Interviewer: A lone tryptophan marks our site on CyaY, the iron-sulfur cluster assembly protein of Serratia proteamaculans.

The target is: MNDSEFHQLADQLMLNIEETLDDFDGDADIDYETNGGVMTLSFENGTKIVINRQEPLHQVWLATKTGGYHFNYRDGVWLCDRSDRAFYPLLSEAASAQAGEEVKFA

The starting antibody Fv is: VH: QVQLVQSGAEVKKPGSSVKVSCKASGYTFTNYPIHWVRQAPGQGLEWMGIIDPDRDLTYYNQRFKGRVTITADESTSTAYMELSSLRSEDTAVYYCARRDLELDALAYWGQGTLVTVSS VL: DIVMTQTPLSLSVTPGQPASISCRSSQSVNPLLQELGFHWYLQKPGQSPQLLIYKTSNRLSGVPDRFSGSGSGTDFTLKISRVEAEDVGVYYCMQSYTVLVTFGQGTKLEIK

This is the structural model for those sequences.
Amino acid sequence: MNDSEFHQLADQLMLNIEETLDDFDGDADIDYETNGGVMTLSFENGTKIVINRQEPLHQVWLATKTGGYHFNYRDGVWLCDRSDRAFYPLLSEAASAQAGEEVKFA
Amino acid sequence: QVQLVQSGAEVKKPGSSVKVSCKASGYTFTNYPIHWVRQAPGQGLEWMGIIDPDRDLTYYNQRFKGRVTITADESTSTAYMELSSLRSEDTAVYYCARRDLELDALAYWGQGTLVTVSS
Amino acid sequence: DIVMTQTPLSLSVTPGQPASISCRSSQSVNPLLQELGFHWYLQKPGQSPQLLIYKTSNRLSGVPDRFSGSGSGTDFTLKISRVEAEDVGVYYCMQSYTVLVTFGQGTKLEIK
């Protein structure tokens, strides 16, 4: 994967998250902002989730209340480089815990 | 348990190259990038670069500007750092290091390899 | 590049007295990333660096409770409540919230 392909795939990931939150109609108030390749989700309980692009290794990094994860794009899926966990299920798990209700990304 | 064992000390002449090895054990080698860090005598720690052995993808500190090459051999679970066009200023201890997953910090360090560059 | 600036660069401390080391990063990109990617190391004479404090304030298992870390944003502090002879060495802050890791200049701690 070259830098241009990574940029396009990472842009699609960020856009998908934004669209999911824009369409979210649950009770939790989840704010997001994106600045310079870093997206921050802010939850009512004061916790955050951060999605960050790491261009040199073609990775997306995810920081949650409980941990940090690094993802490579493989065969159409963003997979954690250490645990084989997929990005969207892991983000959904973290966001649901921090929001106090189901928040699903896909 | 995670261990990083480096090759022994070397004495080199200016203009030559050195290749330091870092043999990893106690984990699946391709699951974790290897970092390289050096320390000149009496000086601080200087990050040199990283290799992701699973993707054979490298990133270098631009201060070394094409003089450093980092490689990995999966079959022996060994990372290598080669520094070319050596100068006396390259006299340093060279370390390899790996992150711990839960700590997300460089928690595992090799014992260091002293490279002395003198005529 | 993110520059990590430590102060002071050298400390000489009477045994049993406290010590404090500050580290400041040159950029404030995201406070959570900086907090989660900020660490302290001790390099004892003749040894490899060893992790002391990870993610700003968490002591590694086996590190004495006289060591504590704190901070947020760009400003971070390592404190030693009562310095002992075994604490001699050089202390480094380090950021790893980007692939390009950077260390502070180091703070040399000596016993008076």

How do they meet?

Designer: Every structure and binding change here is computed, not measured. Numbering is sequential along each chain; antibody residues are marked heavy or light, and the rest are the target's. Light V99 touches that tryptophan, W61, along with Q54, P56 and L57. CDR-H2 also meets L57, CDR-L1 covers V50, and CDR-H3 reaches R82.

Interviewer: True or false: with heavy P33R + heavy P53I + light L33I, the antibody no longer binds as well.

Designer: False; predicted binding is far better, and this becomes the parent, the design we build on. Heavy R33 forms a salt bridge with D81, where proline had no steady contact. Heavy I53 stays off the target, and light I33 keeps the leucine's contacts with V50 and N52. The bridge plausibly helps, but no substitution is isolated.

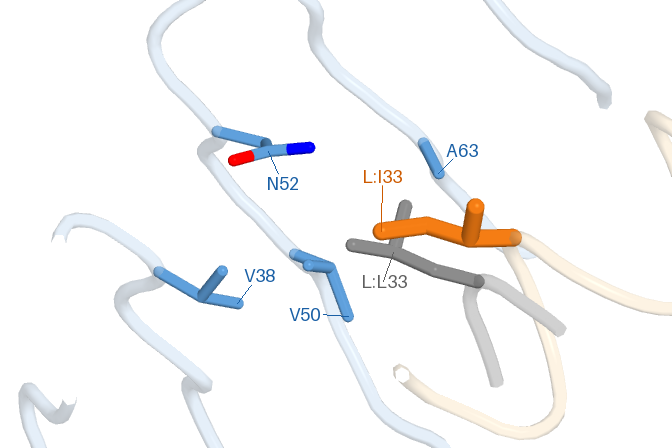
Light L33I, old side chain gray and new orange, with target V38, V50, N52 and A63 in blue. Throughout, dashed lines are the polar contacts of just the one model drawn; only those that persist from model to model count as bonds in the text.

Interviewer: Judge heavy R99V + heavy L101P + light L32I: does binding drop?

Designer: No, it holds about steady in the model, and the parent stays. Heavy V99 loses the arginine's bridge to D81, heavy P101 still touches R82, and light I32 trades A63 and T64 for K48 and V50. A new bridge from heavy E102 to R82 may compensate.

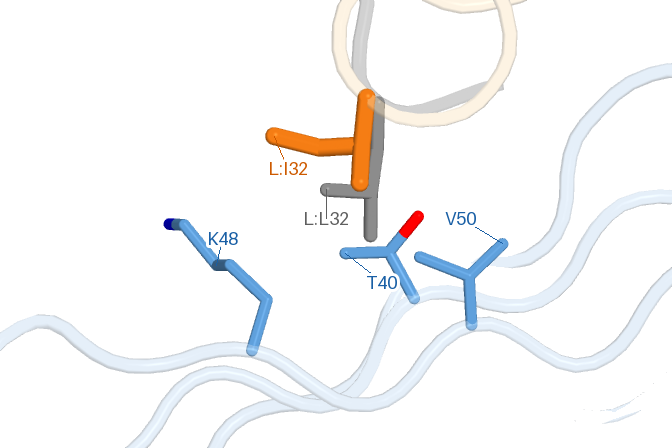
Light L32I near target T40, K48 and V50, with the old binder laid onto the new pose.

Interviewer: Does light N30E + light L32I + light E35G make binding less effective?

Designer: Yes, far less, by prediction. Light E30 gains a bridge to K48, and light position 35 has no steady contact either way. However, the heavy chain loses bridges to R74 and D81, which may outweigh that gain.

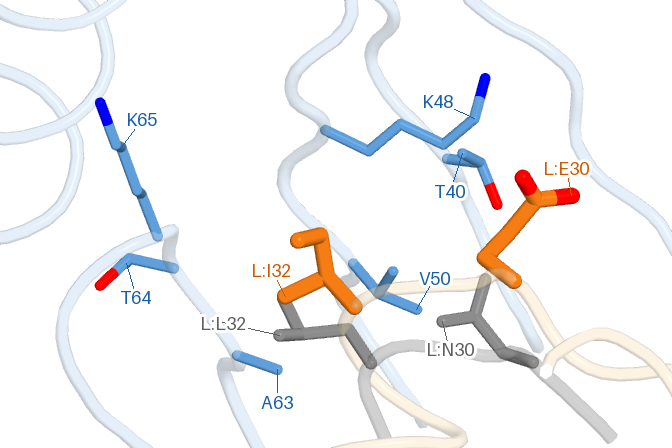
Light L32I and light N30E near target T40, K48, V50 and A63.

Interviewer: True or false: heavy R55D + heavy R99V + heavy L101P binds less well than the parent.

Designer: True, as modelled. Heavy R55 hydrogen-bonds to N72 and the L57 backbone; aspartate bridges to R74 instead. The other two substitutions appeared in a neutral round, so suspicion falls on losing heavy R55.

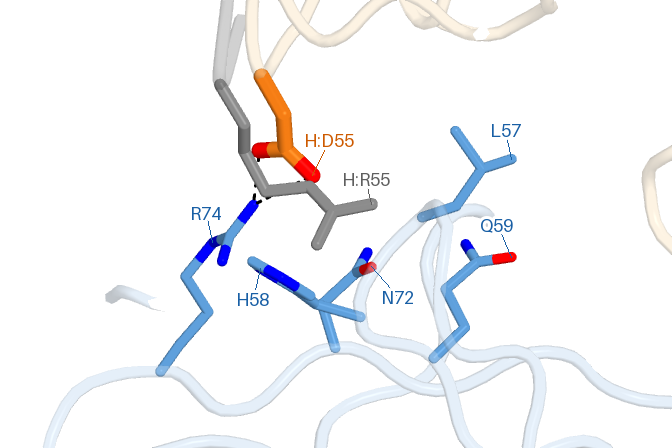
Heavy R55D near target L57, N72 and R74.

Interviewer: Judge light T98L: does binding drop?

Designer: No, predicted binding climbs slightly, giving a new parent. Either side chain only grazes Q54 and W61. The benefit may be indirect: light Y97 regains a backbone hydrogen bond to Q54, and light V99 regains P56.

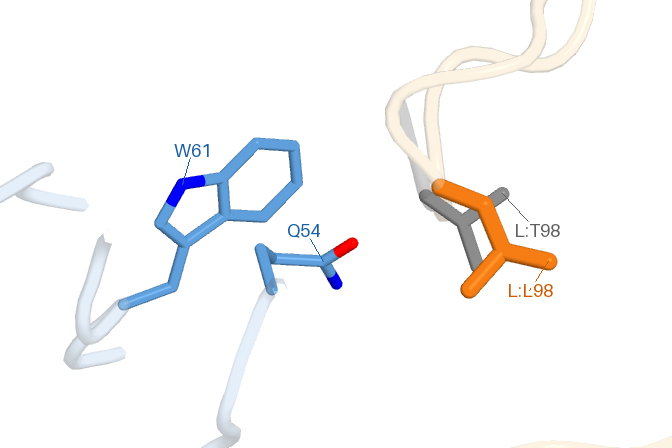
Light T98L beside target Q54 and W61.

Interviewer: Does heavy R55E + heavy R99A + light N30D render the antibody less effective?

Designer: Yes, far less in the prediction. The parent's residues bond to N72, the L57 and H58 backbone, D81 and T40. The variant cannot be placed reliably, so its contacts offer no explanation.

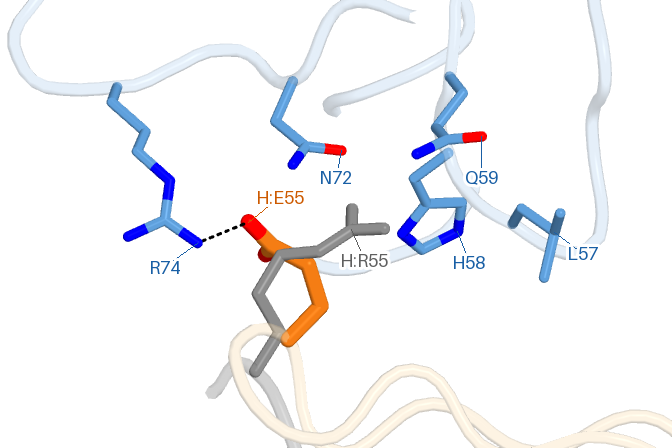
Heavy R55E with target L57, H58, N72 and R74.

Interviewer: True or false: heavy R33P + light I33L + light L98T no longer matches the parent.

Designer: True, it is predicted to bind less well. Proline gives up the arginine's D81 bridge and L57 contact, while both light positions keep their partners. That supports a role for heavy R33 without isolating it.

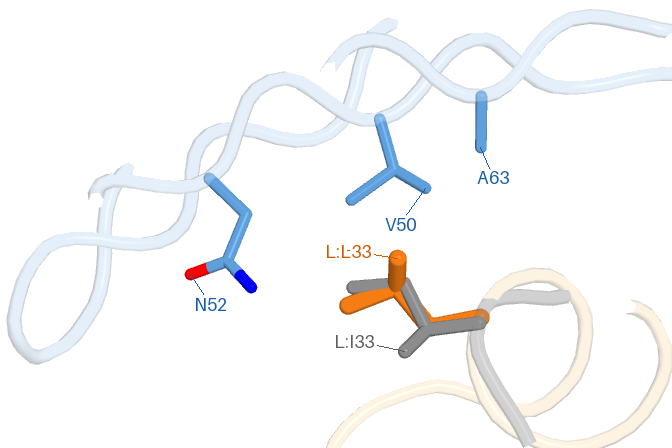
Light I33L near target V50, N52 and A63.

Interviewer: Judge heavy R55D + heavy L101P + light N30E: does binding drop?

Designer: Yes, modelled binding drops. Heavy D55 reaches N72 and R74 but lacks the arginine's bonds to the target backbone. Heavy P101 keeps R82, while light E30 loses the T40 hydrogen bond. A salt bridge seems a poor replacement for those backbone bonds.

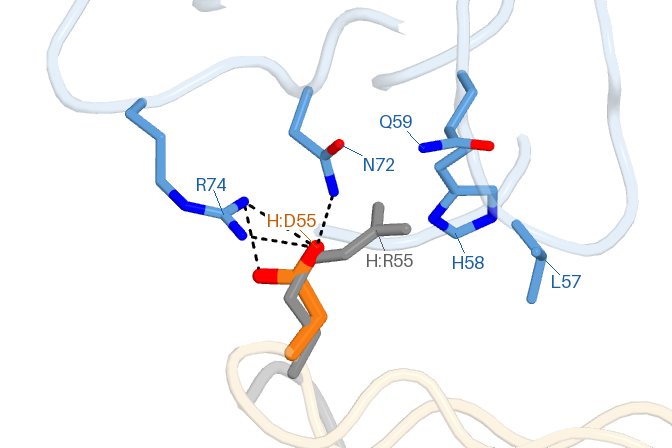
Heavy R55D beside target L57, H58, N72 and R74.

Interviewer: Does heavy L57W + heavy D104M + light L32W make binding less effective?

Designer: Yes, predicted binding is far weaker, with no dependable placement. In the parent, heavy L57 rests against target L57 and H58, light L32 against V50, A63 and T64, and heavy D104 skims H70. The tryptophans may be too bulky.

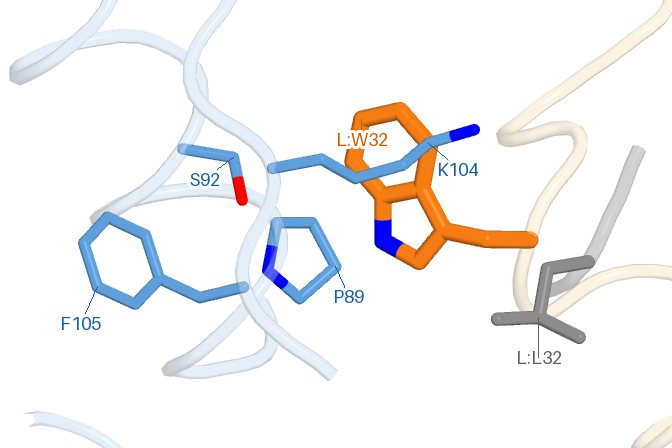
Light L32W with target P89, S92, K104 and F105, the old binder laid onto the new pose.

Interviewer: True or false: heavy D54T + heavy R55T + heavy R99K binds less well.

Designer: True, in the model. Neither threonine holds a steady contact, and lysine brushes H70 instead of bridging to D81. Heavy D54 was only grazing R74, so losing heavy R55's hydrogen bonds looks more costly.

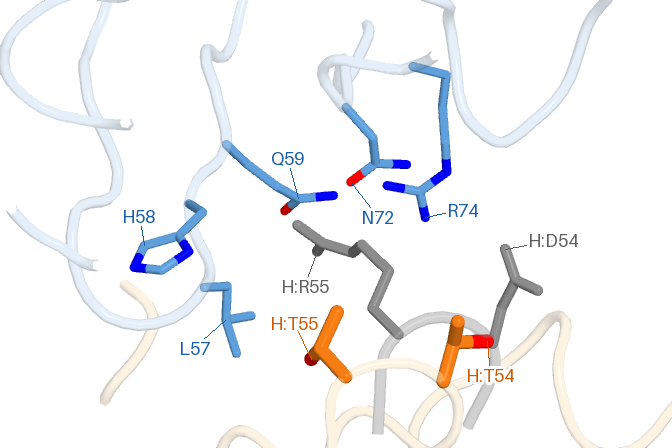
Heavy R55T and heavy D54T near target L57, H58, N72 and R74.

Interviewer: Judge heavy L106F + light N30D + light L98T: does binding drop?

Designer: No, it is predicted to climb, and all three pass into the parent. Heavy position 106 has no steady target contact before or after, light D30 keeps V50 but loses the T40 bond, and light T98 still grazes Q54 and W61. Light L36 gains G67, but the contacts don't really explain the improvement.

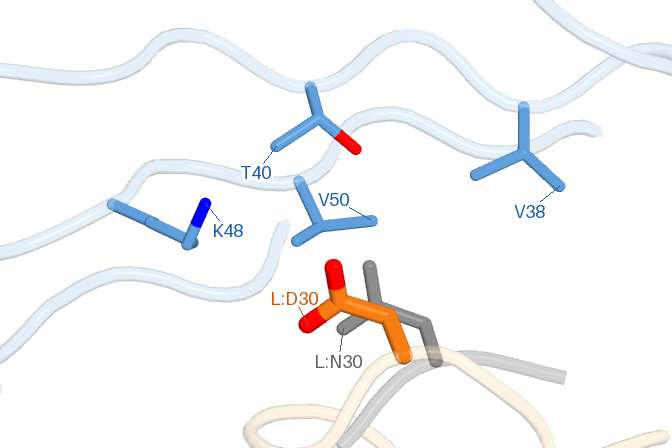
Light N30D near target V38, T40, K48 and V50.

Interviewer: Does heavy R55N render the antibody less effective?

Designer: Yes, expected binding is weaker. Asparagine scarcely reaches N72, and the bonds to the L57 and H58 backbone disappear. This lone substitution suggests that arginine's length and multiple hydrogen-bond donors matter here.

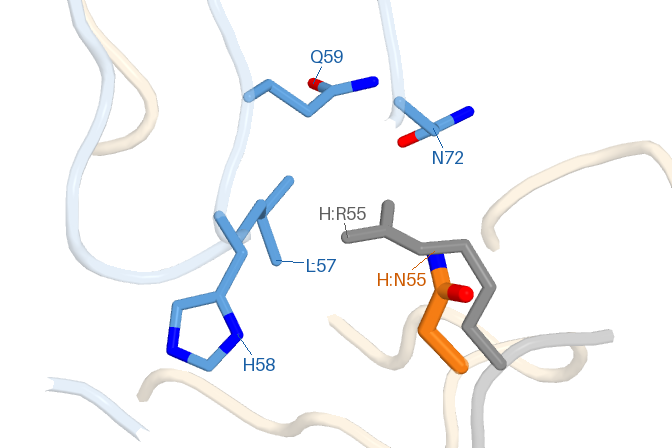
Heavy R55N near target L57, H58, Q59 and N72.

Interviewer: True or false: with light V99S, binding falls short of the parent's.

Designer: True, far short by prediction. Serine keeps the backbone bond to Q54 and adds another hydrogen bond there, but loses valine's packing against Q54 and W61. Polar bonding apparently cannot replace that nonpolar fit.

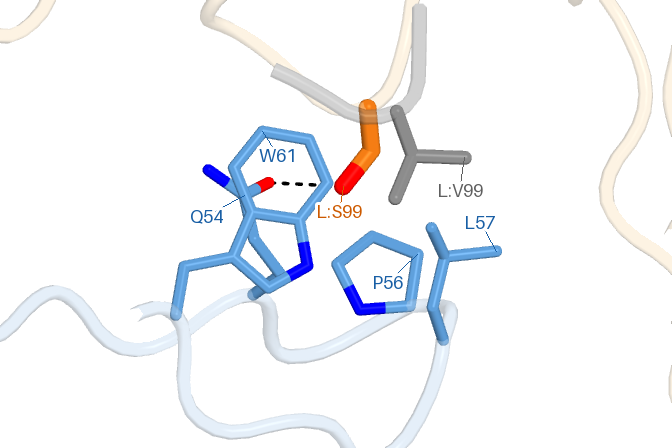
Light V99S among target Q54, P56, L57 and W61.

Interviewer: Judge heavy I50F + heavy Y59F + light L36W: does binding drop?

Designer: Yes, computed binding drops steeply, and the pose is uncertain. In the parent, heavy I50 touches target L57, heavy Y59 touches P56, and light L36 touches A63 and G67. Crowding by the two enlarged side chains is plausible but unproven.

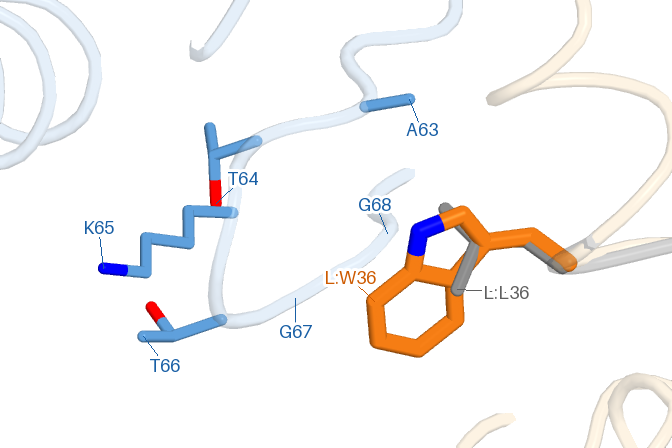
Light L36W with target A63, T64, G67 and G68.

Interviewer: Does heavy L57M + heavy E102T + light D30L make binding less effective?

Designer: Yes, far less as modelled. Threonine removes the charge that pairs with R82, while the other substitutions alter residues touching target L57, H58 and V50. With no trustworthy pose, the cause stays open.

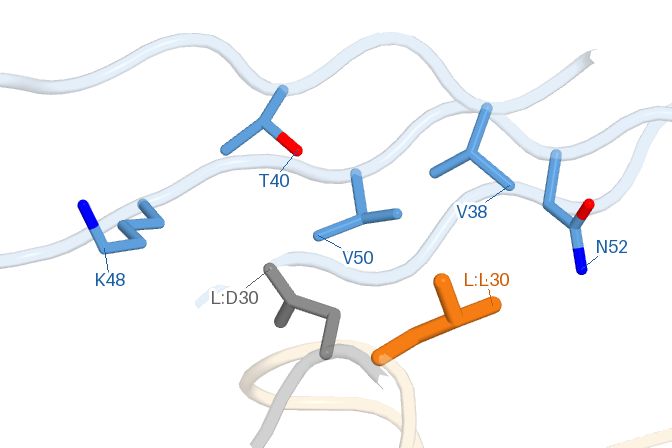
Light D30L with target T40, K48, V50 and N52.

Interviewer: True or false: heavy R55N + heavy Y59F + light V99F binds less well.

Designer: True, predicted binding is much worse. Heavy N55 bonds to N72 but misses the target backbone, while both phenylalanines keep their predecessors' contacts. The loss exceeds that from heavy R55N alone, perhaps because light F99 fits awkwardly, though the contacts don't show it.

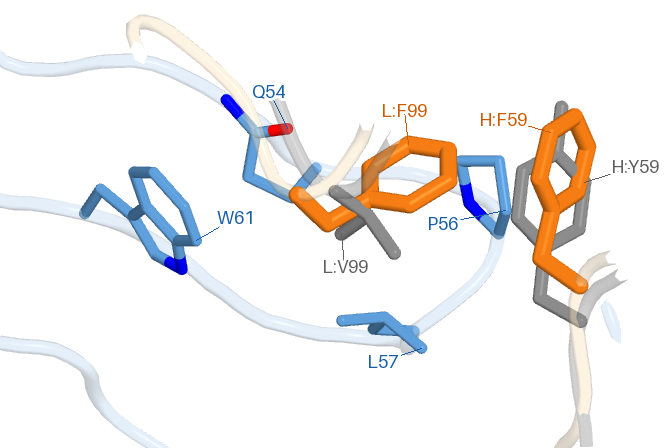
Light V99F and heavy Y59F near target Q54, P56, L57 and W61.

Interviewer: Judge light L32H: does binding drop?

Designer: Yes, sharply in the prediction. Histidine keeps A63 and T64 and adds a hydrogen bond to the T64 backbone, but loses V50. Light L36 also leaves A63 and G67. This patch seems to prefer an aliphatic side chain.

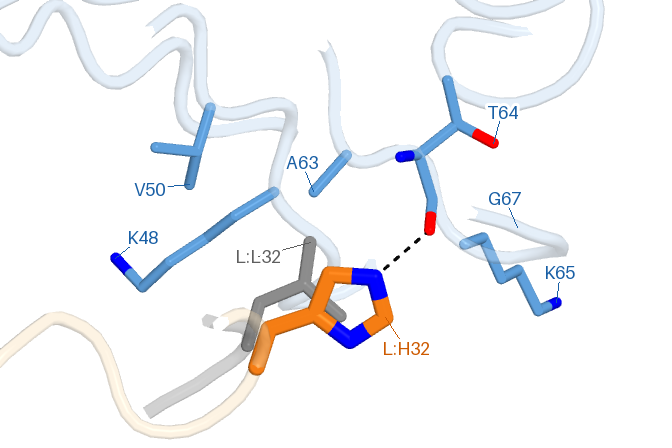
Light L32H near target V50, A63, T64 and G67.

Interviewer: Does heavy Y59F render the antibody less effective?

Designer: No, it is predicted to be about equally effective, and the parent stays. Both rings lie against P56, so the hydroxyl appears dispensable. The earlier losses involving this substitution probably come from its companions.

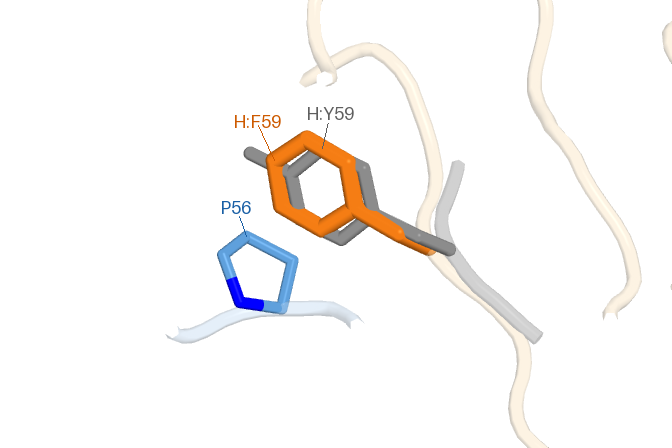
Heavy Y59F beside target P56.

Interviewer: Which design comes out best?

Designer: The one carrying heavy P33R + heavy P53I + heavy L106F + light N30D + light L33I. It has a confidently modelled interface and is predicted to bind far better than the start.

Its sequence is: VH: QVQLVQSGAEVKKPGSSVKVSCKASGYTFTNYRIHWVRQAPGQGLEWMGIIDIDRDLTYYNQRFKGRVTITADESTSTAYMELSSLRSEDTAVYYCARRDLELDAFAYWGQGTLVTVSS VL: DIVMTQTPLSLSVTPGQPASISCRSSQSVDPLIQELGFHWYLQKPGQSPQLLIYKTSNRLSGVPDRFSGSGSGTDFTLKISRVEAEDVGVYYCMQSYTVLVTFGQGTKLEIK

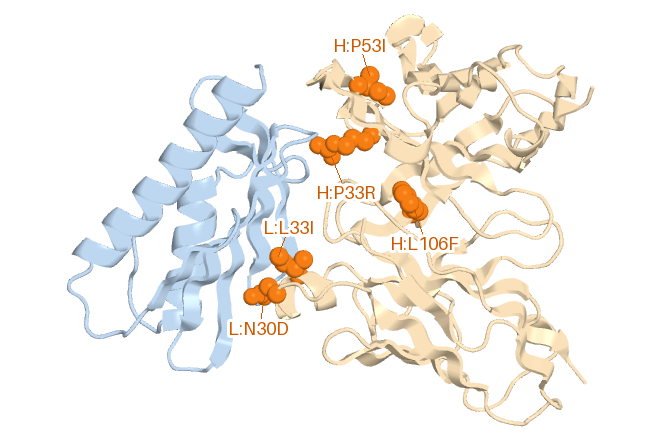
The whole final complex, target pale blue and binder pale orange, with side chains that differ from the start as orange spheres.

Interviewer: What does this target want from a binder?

Designer: The predictions favor aliphatic packing beside well-placed polar contacts. The clearest evidence supports valine at light 99 against Q54, P56, L57 and W61, leucine at light 32 across V50, A63 and T64, and arginine at heavy 55 bonding to N72 and the L57 and H58 backbone.

Less directly, they favor heavy R33 opposite D81, heavy D54 opposite R74, and heavy E102 opposite R82. Heavy I50 and heavy L57 cover target L57, and either tyrosine or phenylalanine at heavy 59 suits P56.

They disfavor shortening heavy R55, making light 32 or light 99 polar, and, judging only from combined substitutions, putting bulky aromatics at the aliphatic contacts. An added hydrogen bond or salt bridge need not improve predicted binding when it costs existing contacts.